# Side-chain swaps in a minibinder for actin-depolymerizing factor 10

The starting design is a helical, 72-residue minibinder that rests its second and third helices against actin-depolymerizing factor 10 from flowering plants. All structures here are computed, so every effect on binding is a prediction rather than a measurement.

Target: MEILGFTVMGGGGSPAWIEVPEKSKSAFWELKRRKVHRYVIFKIDDRREEIVVEKTGAPGESYDDFTASLPADDCRYAVYDLDFVSDDNCRKSKIFFISWSPSVSRIRAKTIYAVSRNQFRHELDGVHFEIQATDPDDMDLEVLRGRANRT

Starting design: MEPFRAEVRELERMAAKIKDRRARRIALEDLDYIKYVLDKLGNDESPGNVALARMLNGWARDGINDALAADQ

Predicted starting complex, target first:
């Protein structure tokens, strides 16, 4: 069992205890720049100590398709590209980073995802909003729309 | 860090009273993980370590309370 926080190592700087493979970074850039993914779901591969792509969603998939892809009893990270028409009648895209951590998840999983979050987020330049979700109500689509419509 | 270890011992006593055997086992296994983490932190009371210990114990307490409530 491993704690992914560098405080147990006692050093300054960030130890390389979790890797973000190029494939995972590329999936985010494809969502952000090329708009070829509606969402990307990431999983921490504990054995290899990597944050890997578990699933990508096509642009035609619904928000319900996305939320149905999240496990009820385990943690994930995700990015979701919300495409909407603003109150100004302008078409906009807002990228949400979602830390999915159901309360029923095992404490080891919740810990690993919690301590890795900031390191992973630093790899994802251009996220507009962040959500920490512990149940499906935290991820109601209207919650996302409400944040995205503010100026 | 000793207050967080004392809290784990309290939580172990509470978890032992959970009637559902699966829920009790899960709670005690999670507390074993927390004991392992607190041991690795030693006596280093940096703000980050204190925050981690508080978060872990809070999660365990919530889970145990939920399991005890479900027994009723």
């Amino acid at each position: 069992m491993e704690i992914l926080g560098f405080t147990v190592m006692g050093g300054g700087g960030s130890p390389a205890w979790i890797e973000v493979p190029e494939k995972s970074k590329s999936a985010f850039w494809e969502l952000k720049r090329r708009k070829v993914h509606r969402y990307v779901i990431f999983k921490i591969d504990d054995r290899r100590e990597e944050i890997v792509v578990e699933k990508t969603g096509a642009p035609g998939e619904s928000y319900d398709d996305f939320t149905a892809s999240l496990p009820a009893d385990d943690c994930r990270y995700a990015v979701y590209d919300l495409d909407f028409v603003s109150d100004d009648n302008c078409r906009k895209s807002k990228i949400f980073f979602i830390s999915w951590s159901p309360s029923v998840s095992r404490i080891r999983a919740k810990t690993i995802y919690a301590v890795s979050r900031n390191q992973f987020r630093h790899e994802l330049d251009g996220v507009h909003f962040e959500i920490q979700a512990t149940d499906p109500d935290d991820m109601d689509l209207e919650v996302l729309r409400g944040r995205a419509n503010r100026t | 860090m000793e207050p967080f270890r004392a809290e784990v011992r309290e939580l172990e006593r509470m978890a032992a009273k959970i009637k559902d055997r699966r829920a009790r086992r899960i709670a005690l296994e999670d507390l074993d993980y927390i004991k392992y983490v607190l041991d690795k932190l030693g006596n280093d009371e940096s703000p980050g370590n204190v925050a981690l210990a508080r978060m872990l114990n809070g999660w365990a307490r919530d889970g145990i309370n939920d399991a005890l409530a479900a027994d009723q």

On the binder's helix 2, E29 and D30 form salt bridges with target R106, which I26 also touches. Binder D30, Y33 and I34 gather around target I107, while Y33 also reaches R108 and Y36 meets M1. On helix 3, binder W59 covers target I107, K110 and T111, L56 meets T111, and M55 meets A114.

Each variant is made from, and compared with, the best design so far, called the template. Swapped positions always belong to the binder.

## D to W at position 30, I to V at 34, Y to V at 36

D30 pairs with target R106, both D30 and I34 touch I107, and Y36 meets M1. How should this variant rank against the template?

Prediction: Far below it, with no reliable placement on the target. A lost charge pair and smaller side chains could both contribute.

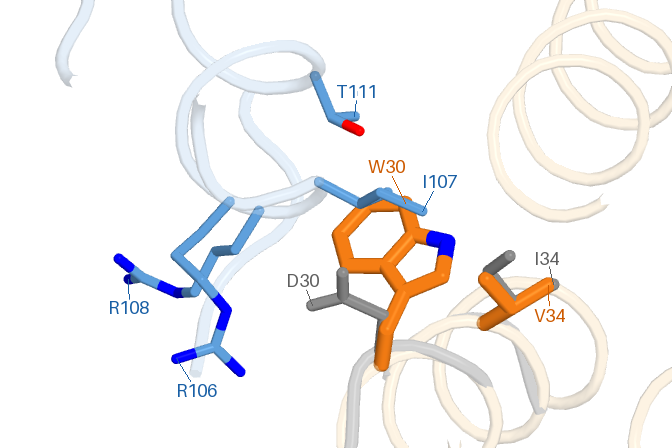
Swaps at 30 (D to W) and 34 (I to V) near target R106 and I107, with old side chains gray, new ones orange and target residues blue. Here and below, any dashes link polar atoms that lie close in one sampled model; the text follows the consensus of the predictions, so the two can differ.

## D to V at position 30

D30 bridges to target R106 and leans on I107. Does valine help or hurt?

Prediction: It hurts badly, leaving no convincing complex. Valine cannot pair with arginine, which probably outweighs any nonpolar contact it offers.

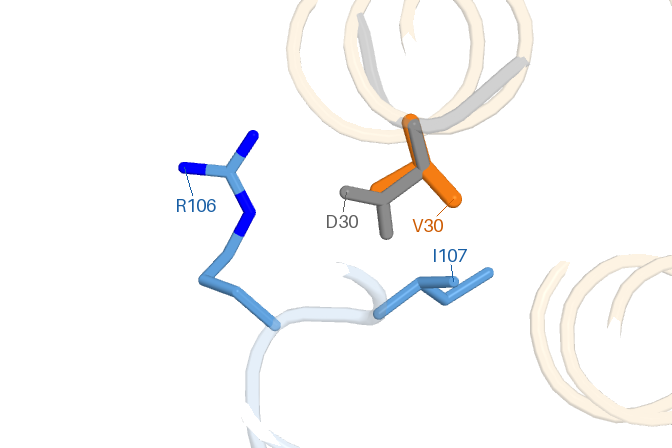
D to V at position 30, beside target R106 and I107.

## L to I at position 41

L41, on helix 2, makes no lasting target contact. Does isoleucine favor or disfavor binding?

Prediction: It favors binding, and this variant becomes the template. The binder shifts, yet I41 makes no lasting contact either, so the benefit may be indirect.

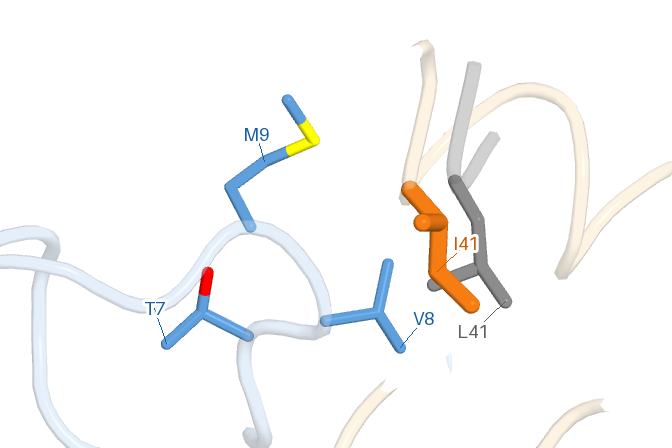
L to I at position 41, with target T7, V8 and M9.

## A to M at position 60

A60, on helix 3, only grazes target I107. Would methionine weaken the binder's hold?

Prediction: Yes, greatly. M60 presses against I107 and binder L52 reaches target V115, but the binder moves. The longer side chain may push it out of a better fit.

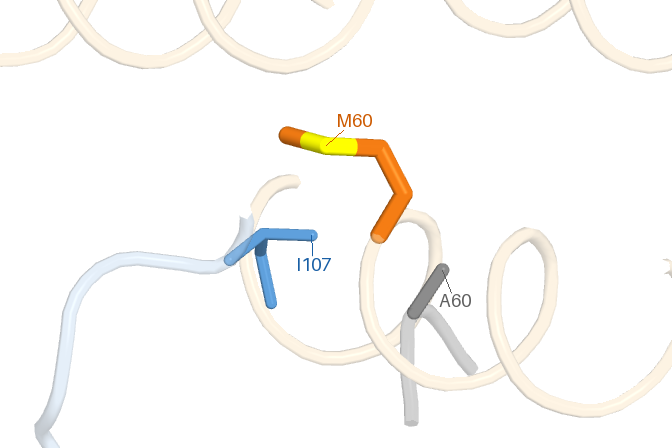
A to M at position 60, beside target I107.

## Y to L at position 33

In the current template, Y33 lies against target I107, R108 and T111. Where should the leucine variant rank?

Prediction: Far below the template. L33 keeps R108 and T111 but loses I107. The binder slides, bringing its V37 to target V115 while losing both salt bridges and the I26 contact with R106. The broad ring seems to hold helix 2 in position.

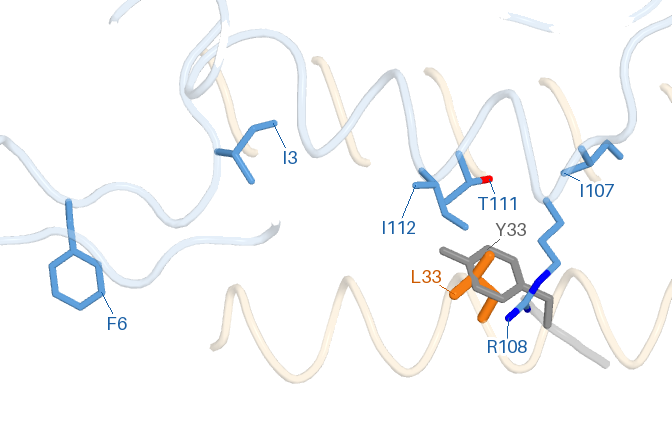
Y to L at position 33, with target I107, R108 and T111.

## E to Q at position 29, Y to F at 33, I to A at 34

E29 pairs with target R106, Y33 spans I107, R108 and T111, and I34 touches I107. Do these swaps help or hurt?

Prediction: They hurt severely, and no dependable pose emerges. A charge, a hydroxyl and some nonpolar bulk vanish together, so their effects cannot be separated.

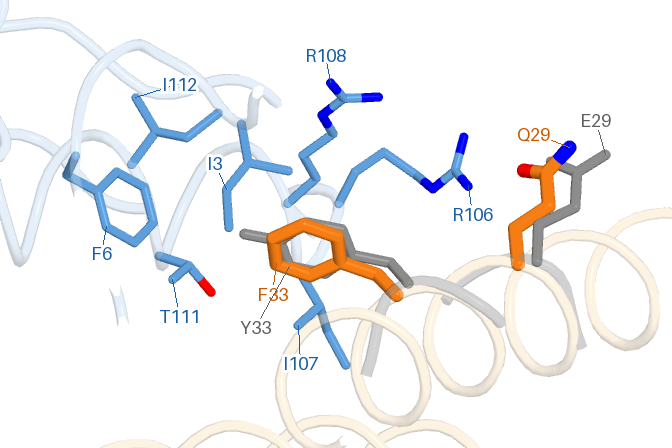
Swaps at 29 (E to Q) and 33 (Y to F), near target R106, I107 and R108.

## L to H at position 56, W to D at 59, A to F at 60

L56 meets target T111, W59 covers I107, K110 and T111, and A60 brushes I107. Is binding favored or disfavored?

Prediction: Strongly disfavored, with no credible docking. Making this nonpolar face more polar while crowding position 60 plausibly spoils its fit.

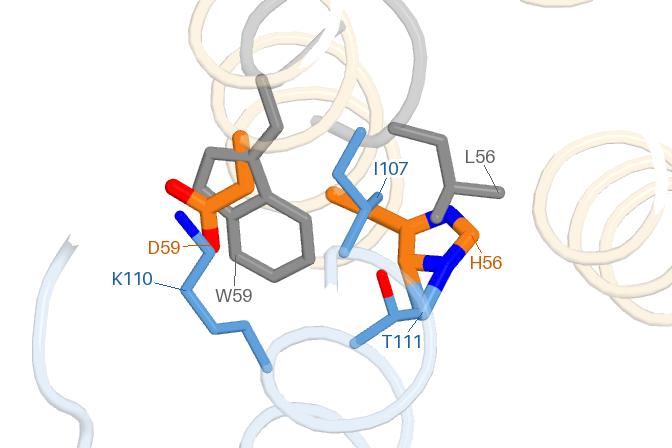
Swaps at 56 (L to H) and 59 (W to D), with target I107, K110 and T111.

## D to W at position 30

D30 contacts target R106 and I107. Would tryptophan, on its own, hurt binding?

Prediction: Yes, heavily, leaving the binder's placement uncertain. Small valine and large tryptophan both fare poorly here, which points to the missing negative charge.

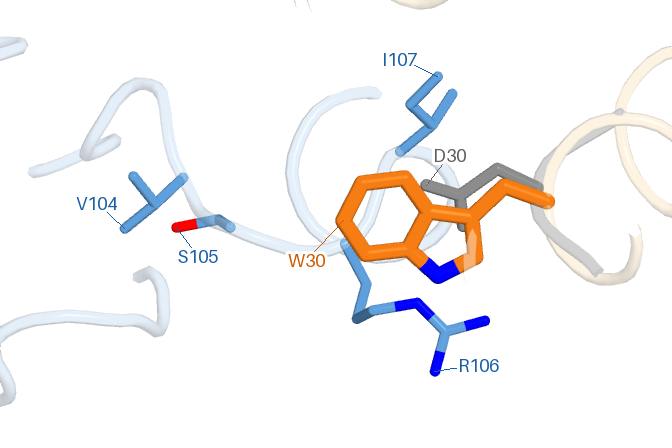
D to W at position 30, beside target R106 and I107.

## G to I at position 42

G42 sits in a binder loop without steady target contact. How should the isoleucine variant rank?

Prediction: About level with the template, which stays. I42 likewise forms no steady contact.

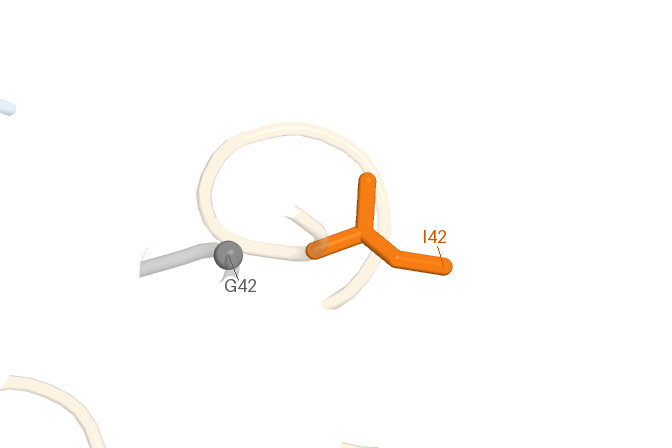
G to I at position 42, with no target residue close enough to draw.

## G to F at position 42

The same loop glycine has no regular partner on the target. Does phenylalanine help or hurt?

Prediction: It hurts a great deal. The binder shifts, although F42 finds no partner either. The contacts do not explain why isoleucine is tolerated and phenylalanine is not.

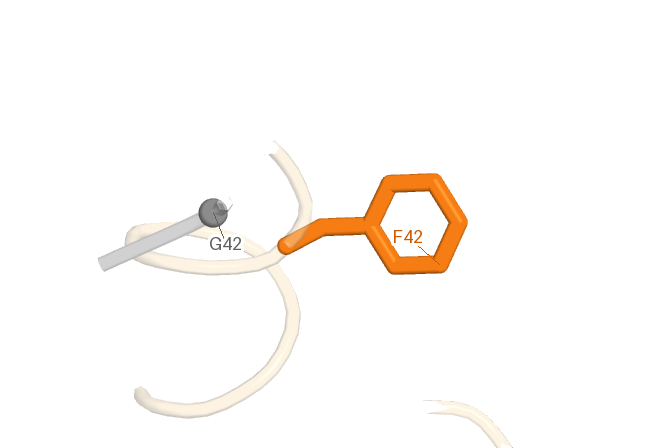
G to F at position 42, with no target residue within drawing range.

## W to Q at position 59

W59 spreads across target I107, K110 and T111. Does glutamine favor or disfavor binding?

Prediction: It sharply disfavors binding, and no trustworthy pose remains. A slim polar side chain presumably cannot cover the nonpolar surface that tryptophan's rings bury.

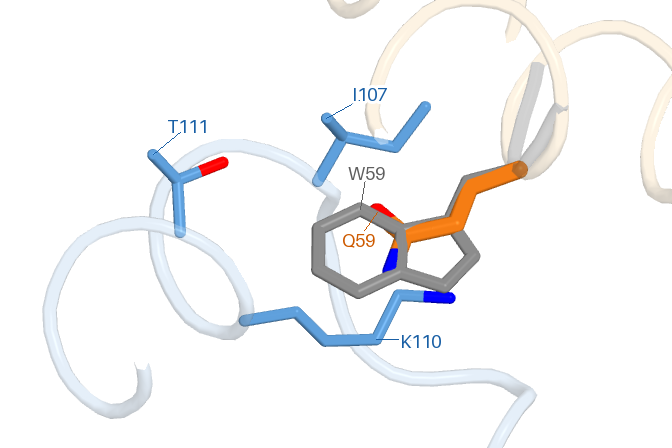
W to Q at position 59, with target I107, K110 and T111.

## Y to V at position 33

Y33 rests on target I107, R108 and T111. Would valine loosen the binder's grip?

Prediction: Yes, by a lot. The binder resettles with V33 against target I3, L4 and T111, V37 and L52 against V115, and K40 against W17. The salt bridge from D30 to R106 goes, as does the contact between I34 and I107. As with leucine, a smaller side chain apparently cannot maintain the original seating.

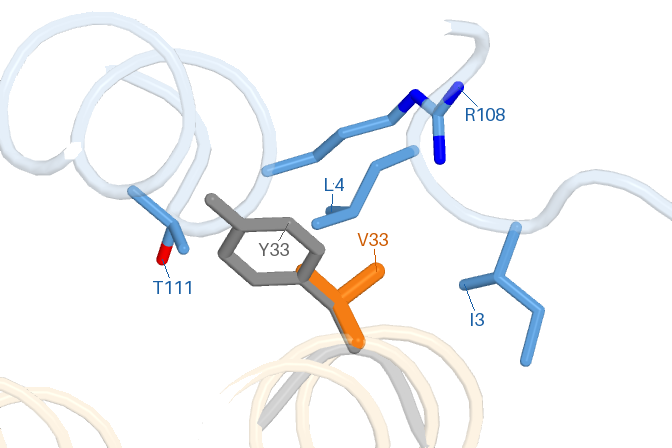
Y to V at position 33, with target I3, L4, R108 and T111.

## E to Y at position 29, I to M at 41, L to S at 56

E29 bridges to target R106, I41 has no steady contact, and L56 meets T111. Where should this variant rank?

Prediction: Far below the template. Y29 lies against target R108 instead, and S56 hardly reaches T111. The binder moves so that V37, K40 and M41 meet target W17, while Y33 trades I107 for I112 and I26 leaves R106. These new contacts seem a poor exchange, though no single swap can be blamed.

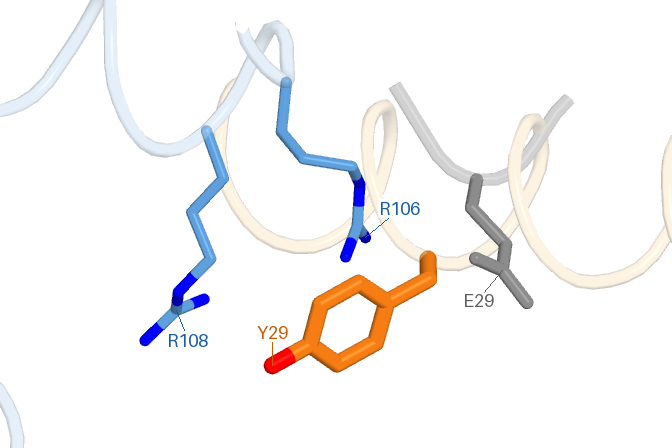
E to Y at position 29, with target R106 and R108.

## A to K at position 60

A60 sits at the edge of target I107. Does lysine help or hurt?

Prediction: It hurts greatly, yielding no reliable complex. Together with the methionine result, this suggests little room here. A positive charge facing an already basic patch may add to the cost.

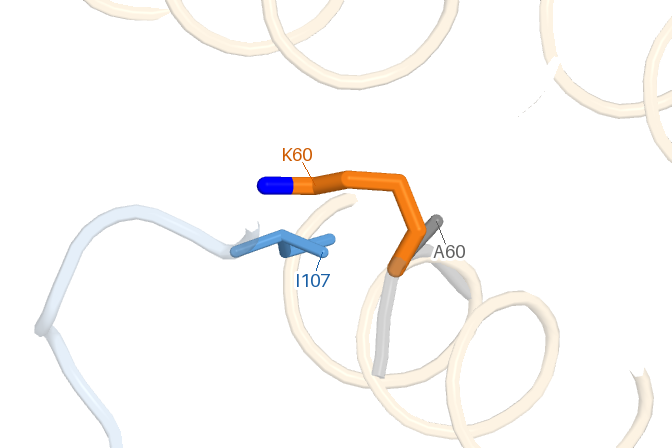
A to K at position 60, beside target I107.

## V to A at position 37

V37, on helix 2, lightly touches target V8. Is binding favored or disfavored with alanine?

Prediction: Strongly disfavored, with no convincing placement. So light a contact hardly explains this, and valine may also support the binder's own packing.

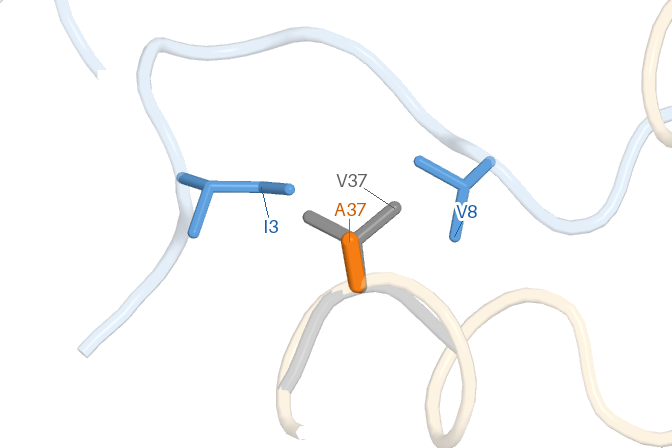
V to A at position 37, with target I3 and V8.

## I to R at position 26, A to E at 51, A to E at 69

I26 leans on target R106, while A51 and A69, on helix 3, make no lasting contact. Would these swaps hurt binding?

Prediction: No, they should help, and all three enter the template. R26 still lies against R106, despite their like charges, and hydrogen-bonds to the backbone of target V104. Neither glutamate gains a steady contact. The new bond or the added negative charge might contribute, but neither is isolated.

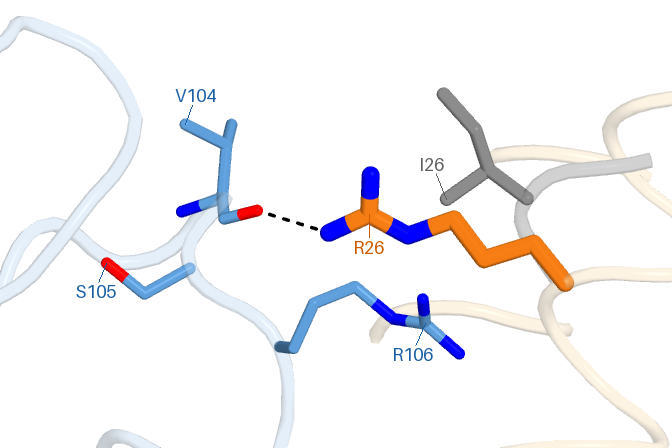
I to R at position 26, with target V104, S105 and R106.

## D to R at position 20, R to I at 26, E to A at 51

R26 contacts target V104 and R106, whereas D20, in a loop, and E51 have no steady partner. How should this variant rank?

Prediction: Roughly level with the template, which is kept. I26 touches R106 without the hydrogen bond, and R20 and A51 make no lasting contact. R26 and E51 therefore look dispensable, unless R20 offsets their loss.

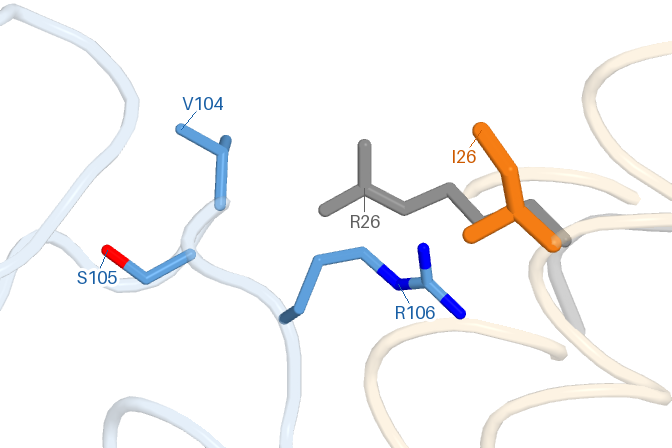
R to I at position 26, with target V104, S105 and R106.

## L to M at position 56

L56 rests against target T111. Does methionine help or hurt?

Prediction: It helps, and the swap is kept. M56 only brushes I107 and T111, but binder L52 now settles against target T111 and V115. Flexible methionine may let helix 3 seat more closely.

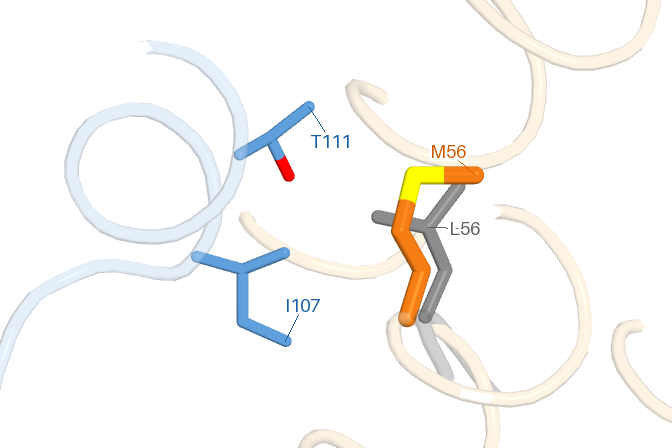
L to M at position 56, with target I107 and T111.

## What the target wants

The best design carries R26, I41, E51, M56 and E69. It is predicted to bind far better than the start, through a confidently modeled interface.

Final design: MEPFRAEVRELERMAAKIKDRRARRRALEDLDYIKYVLDKIGNDESPGNVELARMMNGWARDGINDALEADQ

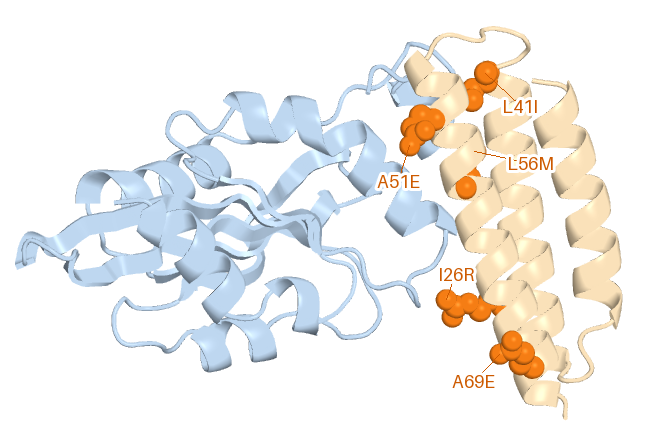
The final complex, with the target pale blue, the binder pale orange and changed side chains as orange spheres.

The predictions favor acidic side chains facing target R106. Binder D30 has the clearest support, since E29 is only ever changed alongside other residues. Around target I107 and T111, they favor the large aromatics Y33 and W59, flanked by nonpolar I34, L52 and M56, with a small alanine at 60.

Helix 2 also grips a second stretch of the target in the final model. Binder Y33 and Y36 hydrogen-bond to the backbones of target V8 and T7, respectively, while V37 rests on V8 and K40 on T7. Isoleucine is preferred to leucine at 41, and position 26 appears to accept arginine or isoleucine.

The models argue against removing the charge at 30, shrinking 33, 37 or 59, lengthening 60, or placing phenylalanine at 42. Extra contacts tend not to pay when they pull the binder away from target R106 and I107.